# Fitting a nanobody to a Rap1a immunity protein domain

This site on a Rap1a immunity protein domain-containing protein posed a problem of mixed chemistry. A binder had to cover small hydrophobic side chains along a helix while accommodating the charges and exposed loop backbone around them.

Target sequence: MKKLILTFCLLFNSCLILASNSELEILINRHVLTYGDYLKLYNSGNKSYQNIAISNLKGVMDGVSMTAAKAAVNYNTKLFCIPDNVTISDKDAMKLMENYVLSFPQHLREKRLDVNLSTTYIFALDFRYPCNK

Starting nanobody: QVQLQESGGGLVQAGGSLRLSCAASAALYNGLFVGWYRQAPGKERAAAAAAYSDGSIYAADSVKGRFTISRDNAKNTVYLQMNSLKPEDTAVYYCAAALSSGGQRIYWGQGTQVTVSS

Structure prediction before any mutation:
Amino acid sequence: MKKLILTFCLLFNSCLILASNSELEILINRHVLTYGDYLKLYNSGNKSYQNIAISNLKGVMDGVSMTAAKAAVNYNTKLFCIPDNVTISDKDAMKLMENYVLSFPQHLREKRLDVNLSTTYIFALDFRYPCNK
Amino acid sequence: QVQLQESGGGLVQAGGSLRLSCAASAALYNGLFVGWYRQAPGKERAAAAAAYSDGSIYAADSVKGRFTISRDNAKNTVYLQMNSLKPEDTAVYYCAAALSSGGQRIYWGQGTQVTVSS
Repeated sequence: MKKLILTFCLLFNSCLILASNSELEILINRHVLTYGDYLKLYNSGNKSYQNIAISNLKGVMDGVSMTAAKAAVNYNTKLFCIPDNVTISDKDAMKLMENYVLSFPQHLREKRLDVNLSTTYIFALDFRYPCNK
Repeated sequence: QVQLQESGGGLVQAGGSLRLSCAASAALYNGLFVGWYRQAPGKERAAAAAAYSDGSIYAADSVKGRFTISRDNAKNTVYLQMNSLKPEDTAVYYCAAALSSGGQRIYWGQGTQVTVSS
């Protein structure tokens, strides 16, 4: 039931990841979120939990951006090949991660929900903006 | 609206000093870094020195101890004090910066020529 629902939601790109209230209470106390944890908090219907999810994502995005800037400055190295006219918002980051997960064969997508939010974001950037074609 | 303006380039004898200035928009000044890249004839553009948003400093090994980067927060301006200049420092110097959000795009000034004669 839950596996089929999650697969259906990812296929149609409009479904919410559902969690019980007791599961959500555990997630708000977690120090490191998975992508699945992020989706459950973001789609909970609770504004405070959604804000926790957004704050976590923004922290990941800031750390990645500073790391990429340091690579460019200190080592003359691009970690991602993002075009000069592209700016990535938190909503853009959500779409990047969603498209990355959807690129997996359907039977592997649920396992992506157990991957850390930071790992999912970094590999979503690599998937969308590779430096090698 | 988003811009970087360099000044202070010129011709100087070896062993001399020069100070470059980069006036930045508020958005770029408060971004991830503001610093200086240089491109010598026939070479790729590379970072010489940069100031990060937390105040930490990068300097390439070739310029450590000779180049000093500093800020004037009231003017959104970054300075590069270049001392003990060598002919090898001859290059076009570009102010460079990146915004704090959304990407790793580097914004560039138009460049200022620094020529060090022997």

Initially, nanobody residues Phe33, Ala47, Tyr52 and Tyr58 surrounded target Val73, while CDR3 reached toward target Asp84. Numbering is sequential along each chain and follows no antibody scheme. Swapped residues belong to the nanobody, and their contact partners to the target.

All structures were predicted, and each binding outcome was computed from the modelled interface rather than measured. Every mutant was made from, and compared with, the running best.

## Tyr58Asn, Gln104Tyr and Arg105Asn

Tyr58 in CDR2 lay against Val73 and Asn74. In CDR3, Gln104 touched Ala68 and Ile82, and Arg105 hydrogen-bonded to the Asp84 backbone. The triple mutant underperformed in silico. It could not be placed reliably, and no single swap could be blamed.

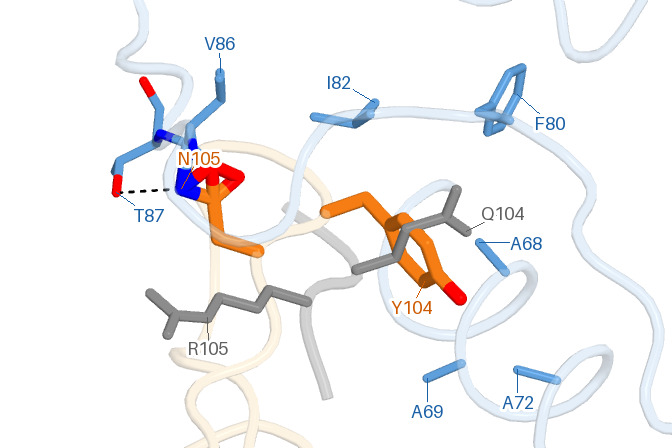
Gln104Tyr and Arg105Asn near target Ala68, Ile82 and Val86, with old side chains gray, new ones orange and target residues blue. Here and below, any dashes link polar atoms that lie close in one sampled model; the text counts only contacts that most of the models share.

## Tyr58Met, Ser100Gly and Ser101Leu

The ring beside Val73 was exchanged along with CDR3 residues Ser100 and Ser101, which grazed Asp62 and Thr87, respectively. Predicted affinity decreased. No dependable binding geometry emerged to explain why.

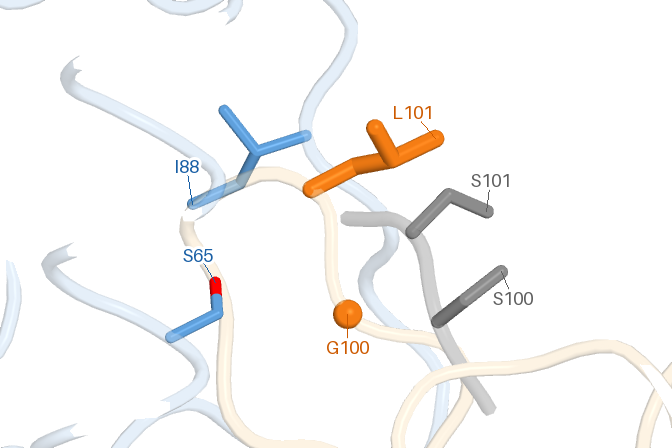
Ser101Leu and Ser100Gly beside target Ser65 and Ile88.

## Leu32Lys, Ser100Phe and Gly102Trp

Leu32 in CDR1 rested on Ser65 and Met66, while Ser100 brushed Asp62 and Gly102 skimmed Thr87 and Ile88. Together the swaps were predicted to be harmful. The pose was uncertain, though added charge or bulk may have been hard to accommodate.

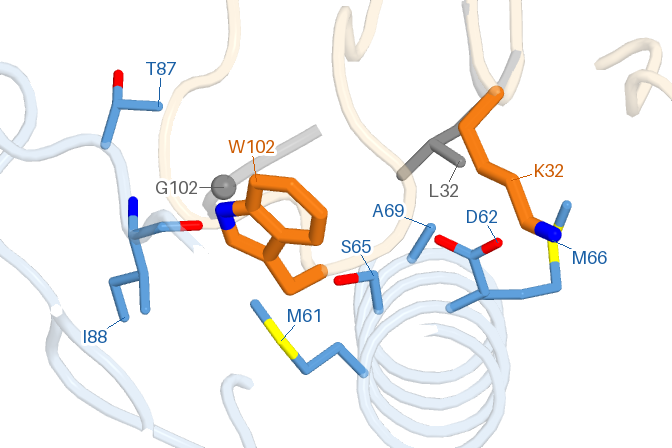
Gly102Trp and Leu32Lys overlaid on the earlier pose, near target Ser65, Met66 and Ile88.

## Tyr52Leu

Tyr52 in CDR2 covered Met66, Lys70 and Val73 and hydrogen-bonded to Asn74. Leucine was expected to reduce affinity. Its contacts were unresolved, but a branched side chain probably could not span the helix as a ring did.

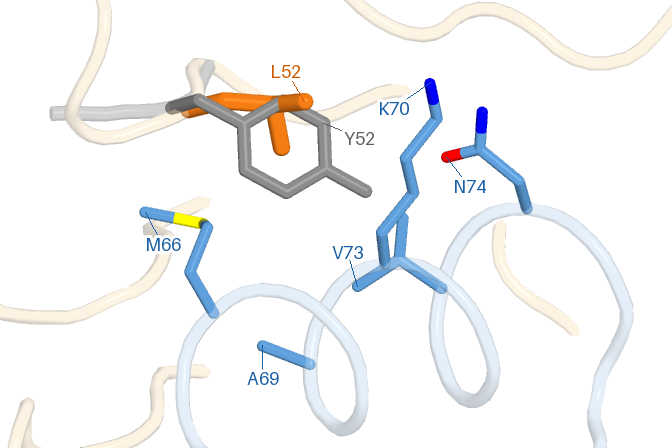
Tyr52Leu overlaid on the earlier pose, with target Met66, Lys70, Val73 and Asn74.

## Tyr58Gln

This swap alone replaced the ring against Val73 and Asn74 with a flexible amide. The mutant underperformed in silico. No reliable pose was found, although glutamine plausibly offered the valine a poorer nonpolar surface.

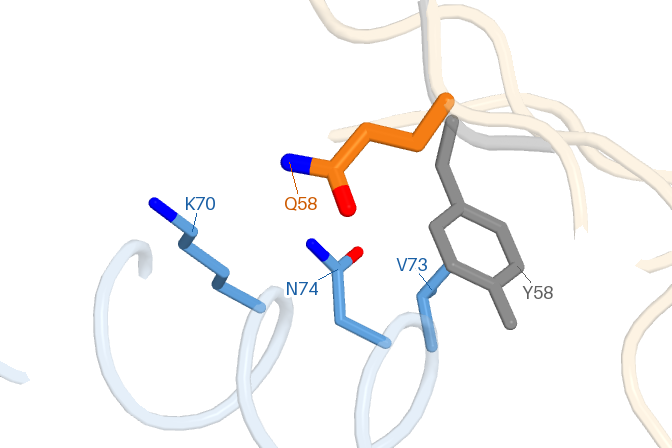
Tyr58Gln overlaid on the earlier pose, beside target Val73 and Asn74.

## Ser53Arg

Ser53 in CDR2 made only glancing contact with Met66. With arginine, predicted affinity increased, and this mutant became the running best. Arg53 lay along Met66 and formed a salt bridge with Asp62, suggesting that its length and charge engaged a carboxylate beyond serine's reach.

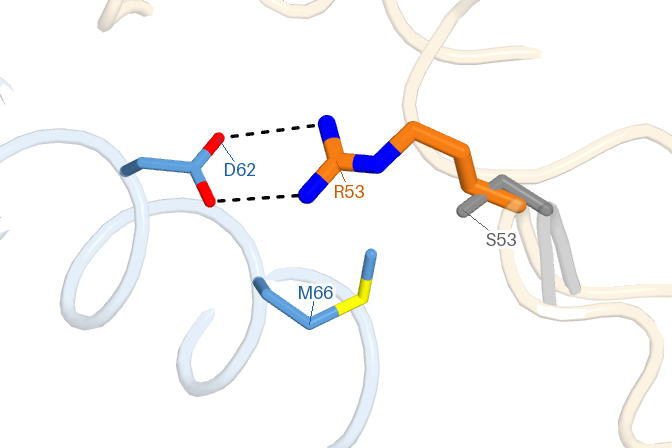
Ser53Arg with target Asp62 and Met66.

## Arg105Ala

Arg105 leaned on Asp84 and hydrogen-bonded to its backbone. Truncation to alanine was predicted to be very harmful. The pose became uncertain, perhaps because a methyl group could not supply a polar anchor to this target loop.

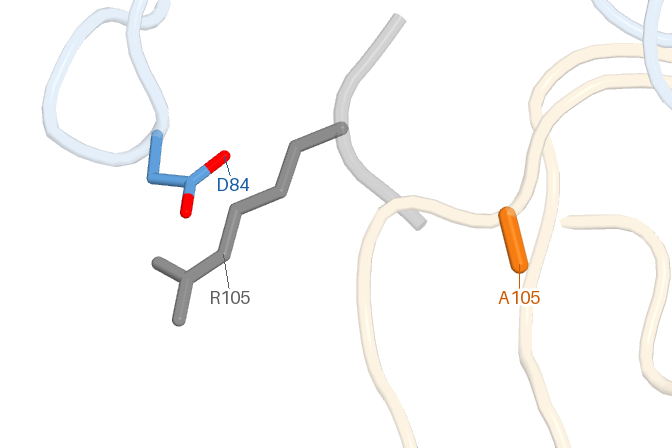
Arg105Ala overlaid on the earlier pose, beside target Asp84.

## Ser101Tyr

Ser101 lightly touched Thr87 and Ile88. Tyrosine left predicted affinity about the same and was not kept. The ring met Lys58, Met61 and Asp62, while nanobody Tyr37 lost its hydrogen bond to the target Ala72 backbone, so gain and loss may have cancelled.

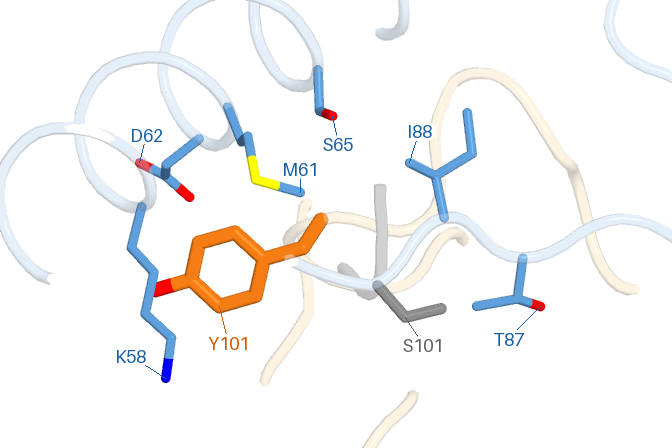
Ser101Tyr among target Lys58, Met61, Asp62, Thr87 and Ile88.

## Arg105Asn

The arginine holding the Asp84 backbone was next shortened to asparagine. This swap was predicted to be harmless but was not carried forward. Asn105 hydrogen-bonded to the Val86 backbone instead, while nanobody Tyr37 lost its bond to target Ala72 and nanobody Gln104 left target Phe80. The contrast with alanine suggested that bonding to the loop mattered more than charge.

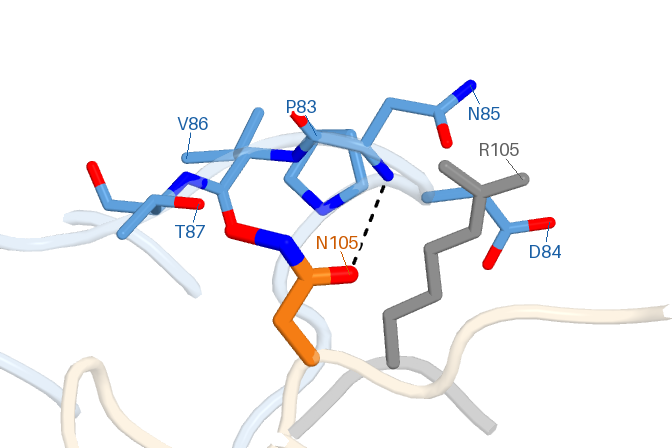
Arg105Asn beside target Asp84 and Val86.

## Tyr52Phe, Tyr58Phe and Gln104Leu

Tyr52 touched Lys70 and Val73 and bonded to Asn74, Tyr58 met Val73 and Asn74, and Gln104 contacted Ala68 and Phe80. The mutant outperformed the running best in silico and replaced it.

Both rings kept their packing without the Asn74 bond, and Leu104 settled onto Ala68 and Ala69. Nanobody Ser56 gained a hydrogen bond to target Lys70, while nanobody Tyr37 lost its bond to target Ala72. Less polar side chains may have suited this helix face, though no swap could be credited individually.

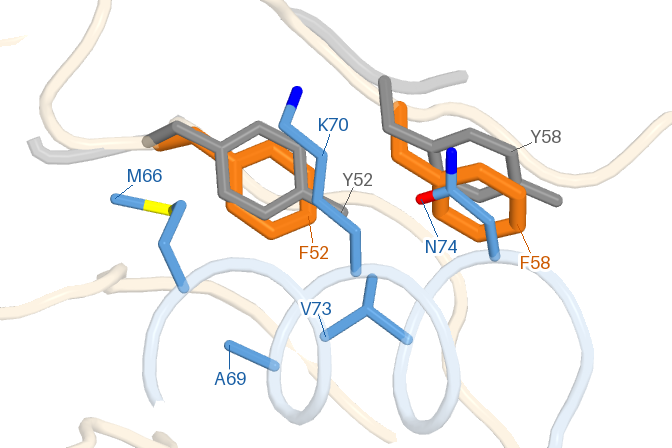
Tyr52Phe and Tyr58Phe with target Lys70, Val73 and Asn74.

## Arg53Ser, Phe58Tyr and Leu104Gln

Arg53 paired with Asp62, Phe58 touched Val73 and Asn74, and Leu104 covered Ala68 and Ala69. When all three reverted, predicted affinity decreased sharply. Tyr58 kept the same partners and Gln104 bonded to the Phe80 backbone, but the salt bridge vanished. Given the earlier Ser53Arg result, that loss probably contributed.

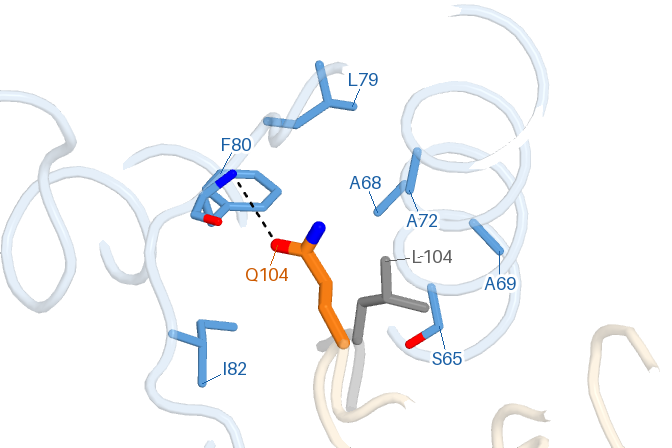
Leu104Gln among target Ala68, Ala69, Phe80 and Ile82.

## Ser101Asn

Ser101 now rested against Thr87 and shared a backbone-to-backbone hydrogen bond with Ile88. Asparagine was expected to enhance affinity greatly, and the mutant became the running best.

Asn101 kept the backbone bond and contacted Ile82. Nanobody Tyr37, Glu44 and Ser100 gained hydrogen bonds to the target's Ala72 backbone, Asn76 and Ser65, respectively, while nanobody Ser56 released target Lys70. Such scattered changes suggested better seating of the whole interface.

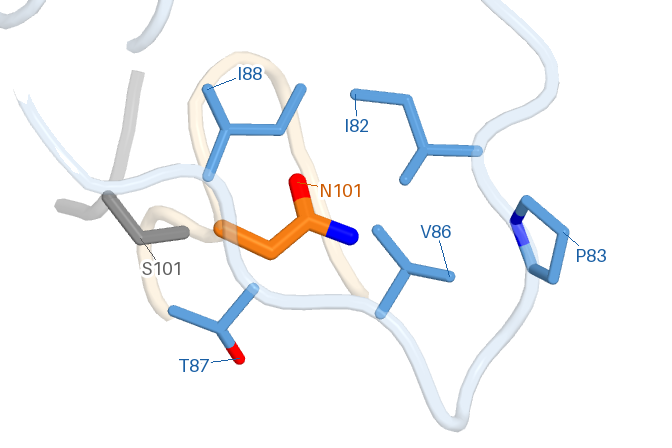
Ser101Asn with target Ile82, Thr87 and Ile88.

## Phe58Leu

Phe58 presented its ring to Val73 and Asn74. The leucine mutant underperformed in silico. Its partners were unchanged, so contacts alone did not explain the decline, although a flat ring may have fitted better.

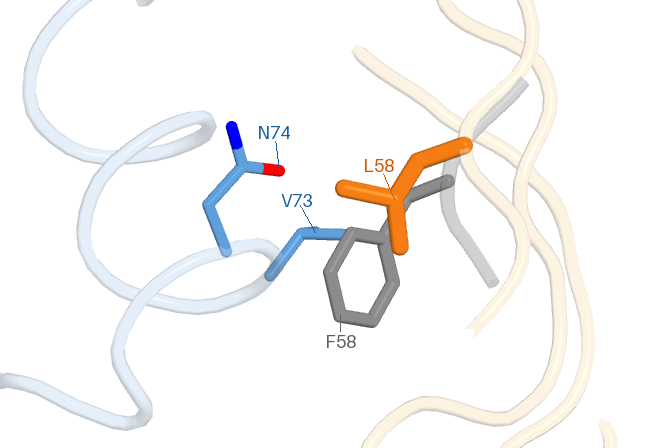
Phe58Leu beside target Val73 and Asn74.

## Gly102Val

Gly102 in CDR3 hydrogen-bonded through its backbone to Tyr121. Valine was expected to reduce affinity severely. It contacted Val64, Ser65, Ile82 and Ile88, and its backbone bonded to Ser65 instead. However, nanobody Glu44 and Ser100 lost their hydrogen bonds, and nanobody Asn101 left target Ile82. The added bulk probably displaced the loop.

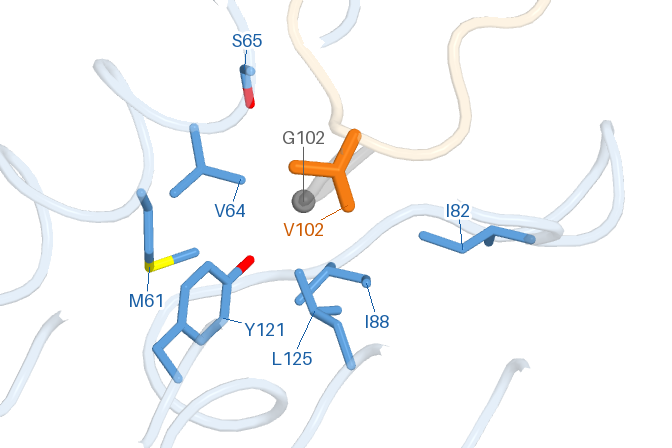
Gly102Val among target Val64, Ser65, Ile82, Ile88 and Tyr121.

## Phe58His

The phenyl ring against Val73 and Asn74 was exchanged for an imidazole. Predicted affinity held steady, and phenylalanine stayed. Histidine kept both partners, supporting the inference that aromatic shape counted for more here than hydrophobicity.

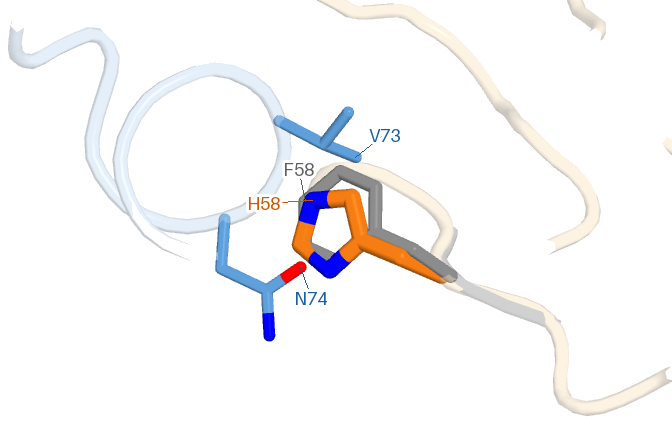
Phe58His beside target Val73 and Asn74.

## Leu104Phe

Leu104 sat over Ala68 and Ala69. Phenylalanine underperformed by a wide margin in silico. The ring also reached Ala72, and nanobody Asn101 gained contact with target Thr87, but nanobody Gly102 lost its bond to target Tyr121. The larger side chain may have levered CDR3 out of position.

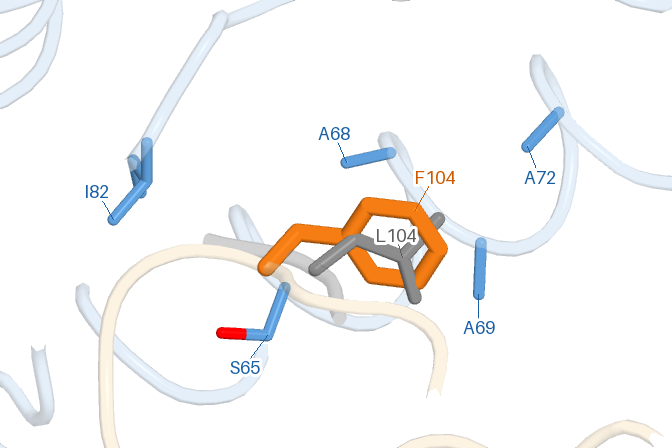
Leu104Phe with target Ala68, Ala69 and Ala72.

## Phe33Ile, Phe58Thr and Gly102Ala

Phe33 in CDR1 covered Ala69 and Val73, Phe58 met Val73 and Asn74, and Gly102 bonded to Tyr121. The combination was predicted to be strongly harmful. It gave no trustworthy pose, and the effects of losing the rings and the glycine could not be separated.

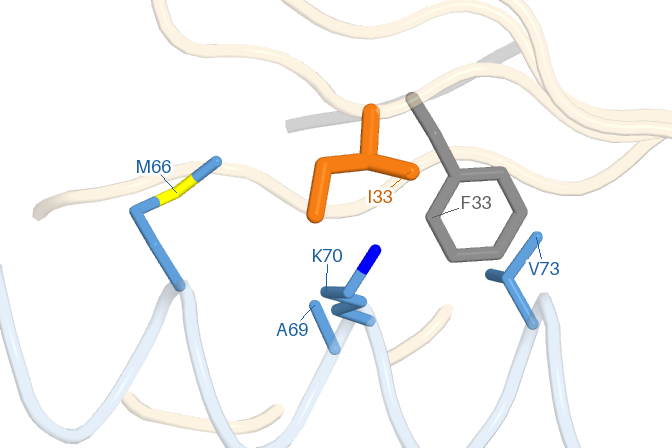
Phe33Ile near target Ala69 and Val73.

## Asn101Ile

Asn101 touched Ile82 and paired its backbone with that of Ile88. With isoleucine, predicted affinity decreased steeply. Ile101 contacted Thr87 instead, and nanobody Tyr37, Glu44 and Ser100 lost their hydrogen bonds. Target Lys70 gained a salt bridge from nanobody Asp54 and a hydrogen bond from nanobody Ser56, apparently too little compensation. Branching close to the backbone may have disturbed the loop.

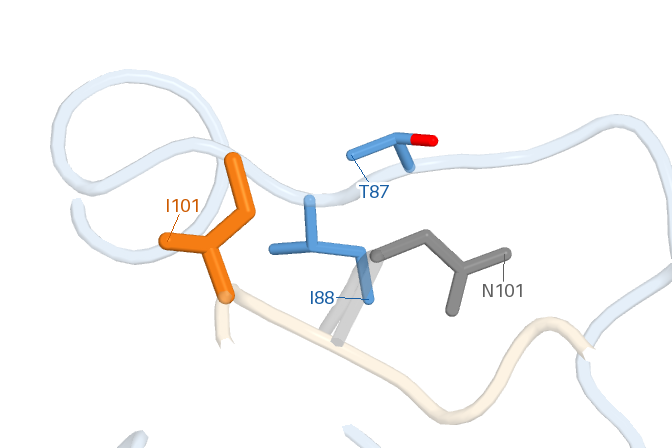
Asn101Ile near target Thr87 and Ile88, with the old binder overlaid on the new pose.

## Ser53Arg, Tyr52Phe, Tyr58Phe, Gln104Leu and Ser101Asn together

The overall best design carried these five swaps and far outperformed the starting nanobody in silico, with a confidently predicted interface.

Final nanobody: QVQLQESGGGLVQAGGSLRLSCAASAALYNGLFVGWYRQAPGKERAAAAAAFRDGSIFAADSVKGRFTISRDNAKNTVYLQMNSLKPEDTAVYYCAAALSNGGLRIYWGQGTQVTVSS

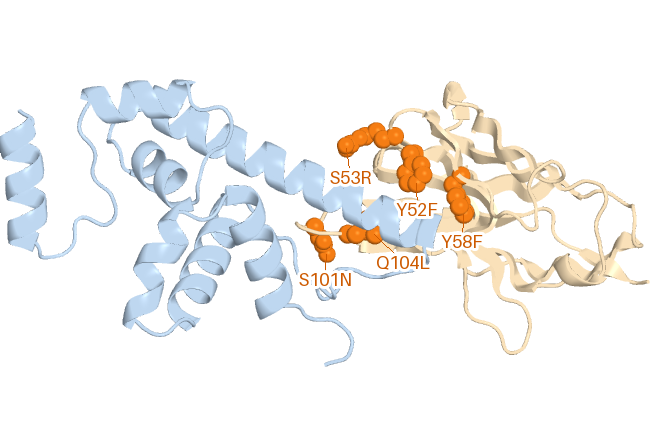
The final complex, with the target pale blue, the nanobody pale orange and side chains that differ from the start as orange spheres.

The predictions favored aromatic rings at nanobody positions 52 and 58, which joined Phe33 around target Val73, and an arginine at 53 to reach target Asp62. In CDR3 they favored asparagine at 101, glycine at 102 and a hydrogen-bond donor at 105 for the target's loop backbone. Leucine at 104 suited the target's Ala68 and Ala69, although its advantage over glutamine was never isolated.

The swaps to avoid, by the same predictions, were nonaromatic residues at 52 or 58, isoleucine at 101, added bulk at 102 or 104, and alanine at 105. Extra hydrophobic contact was not favored where it came at the cost of CDR3's existing backbone hydrogen bonds.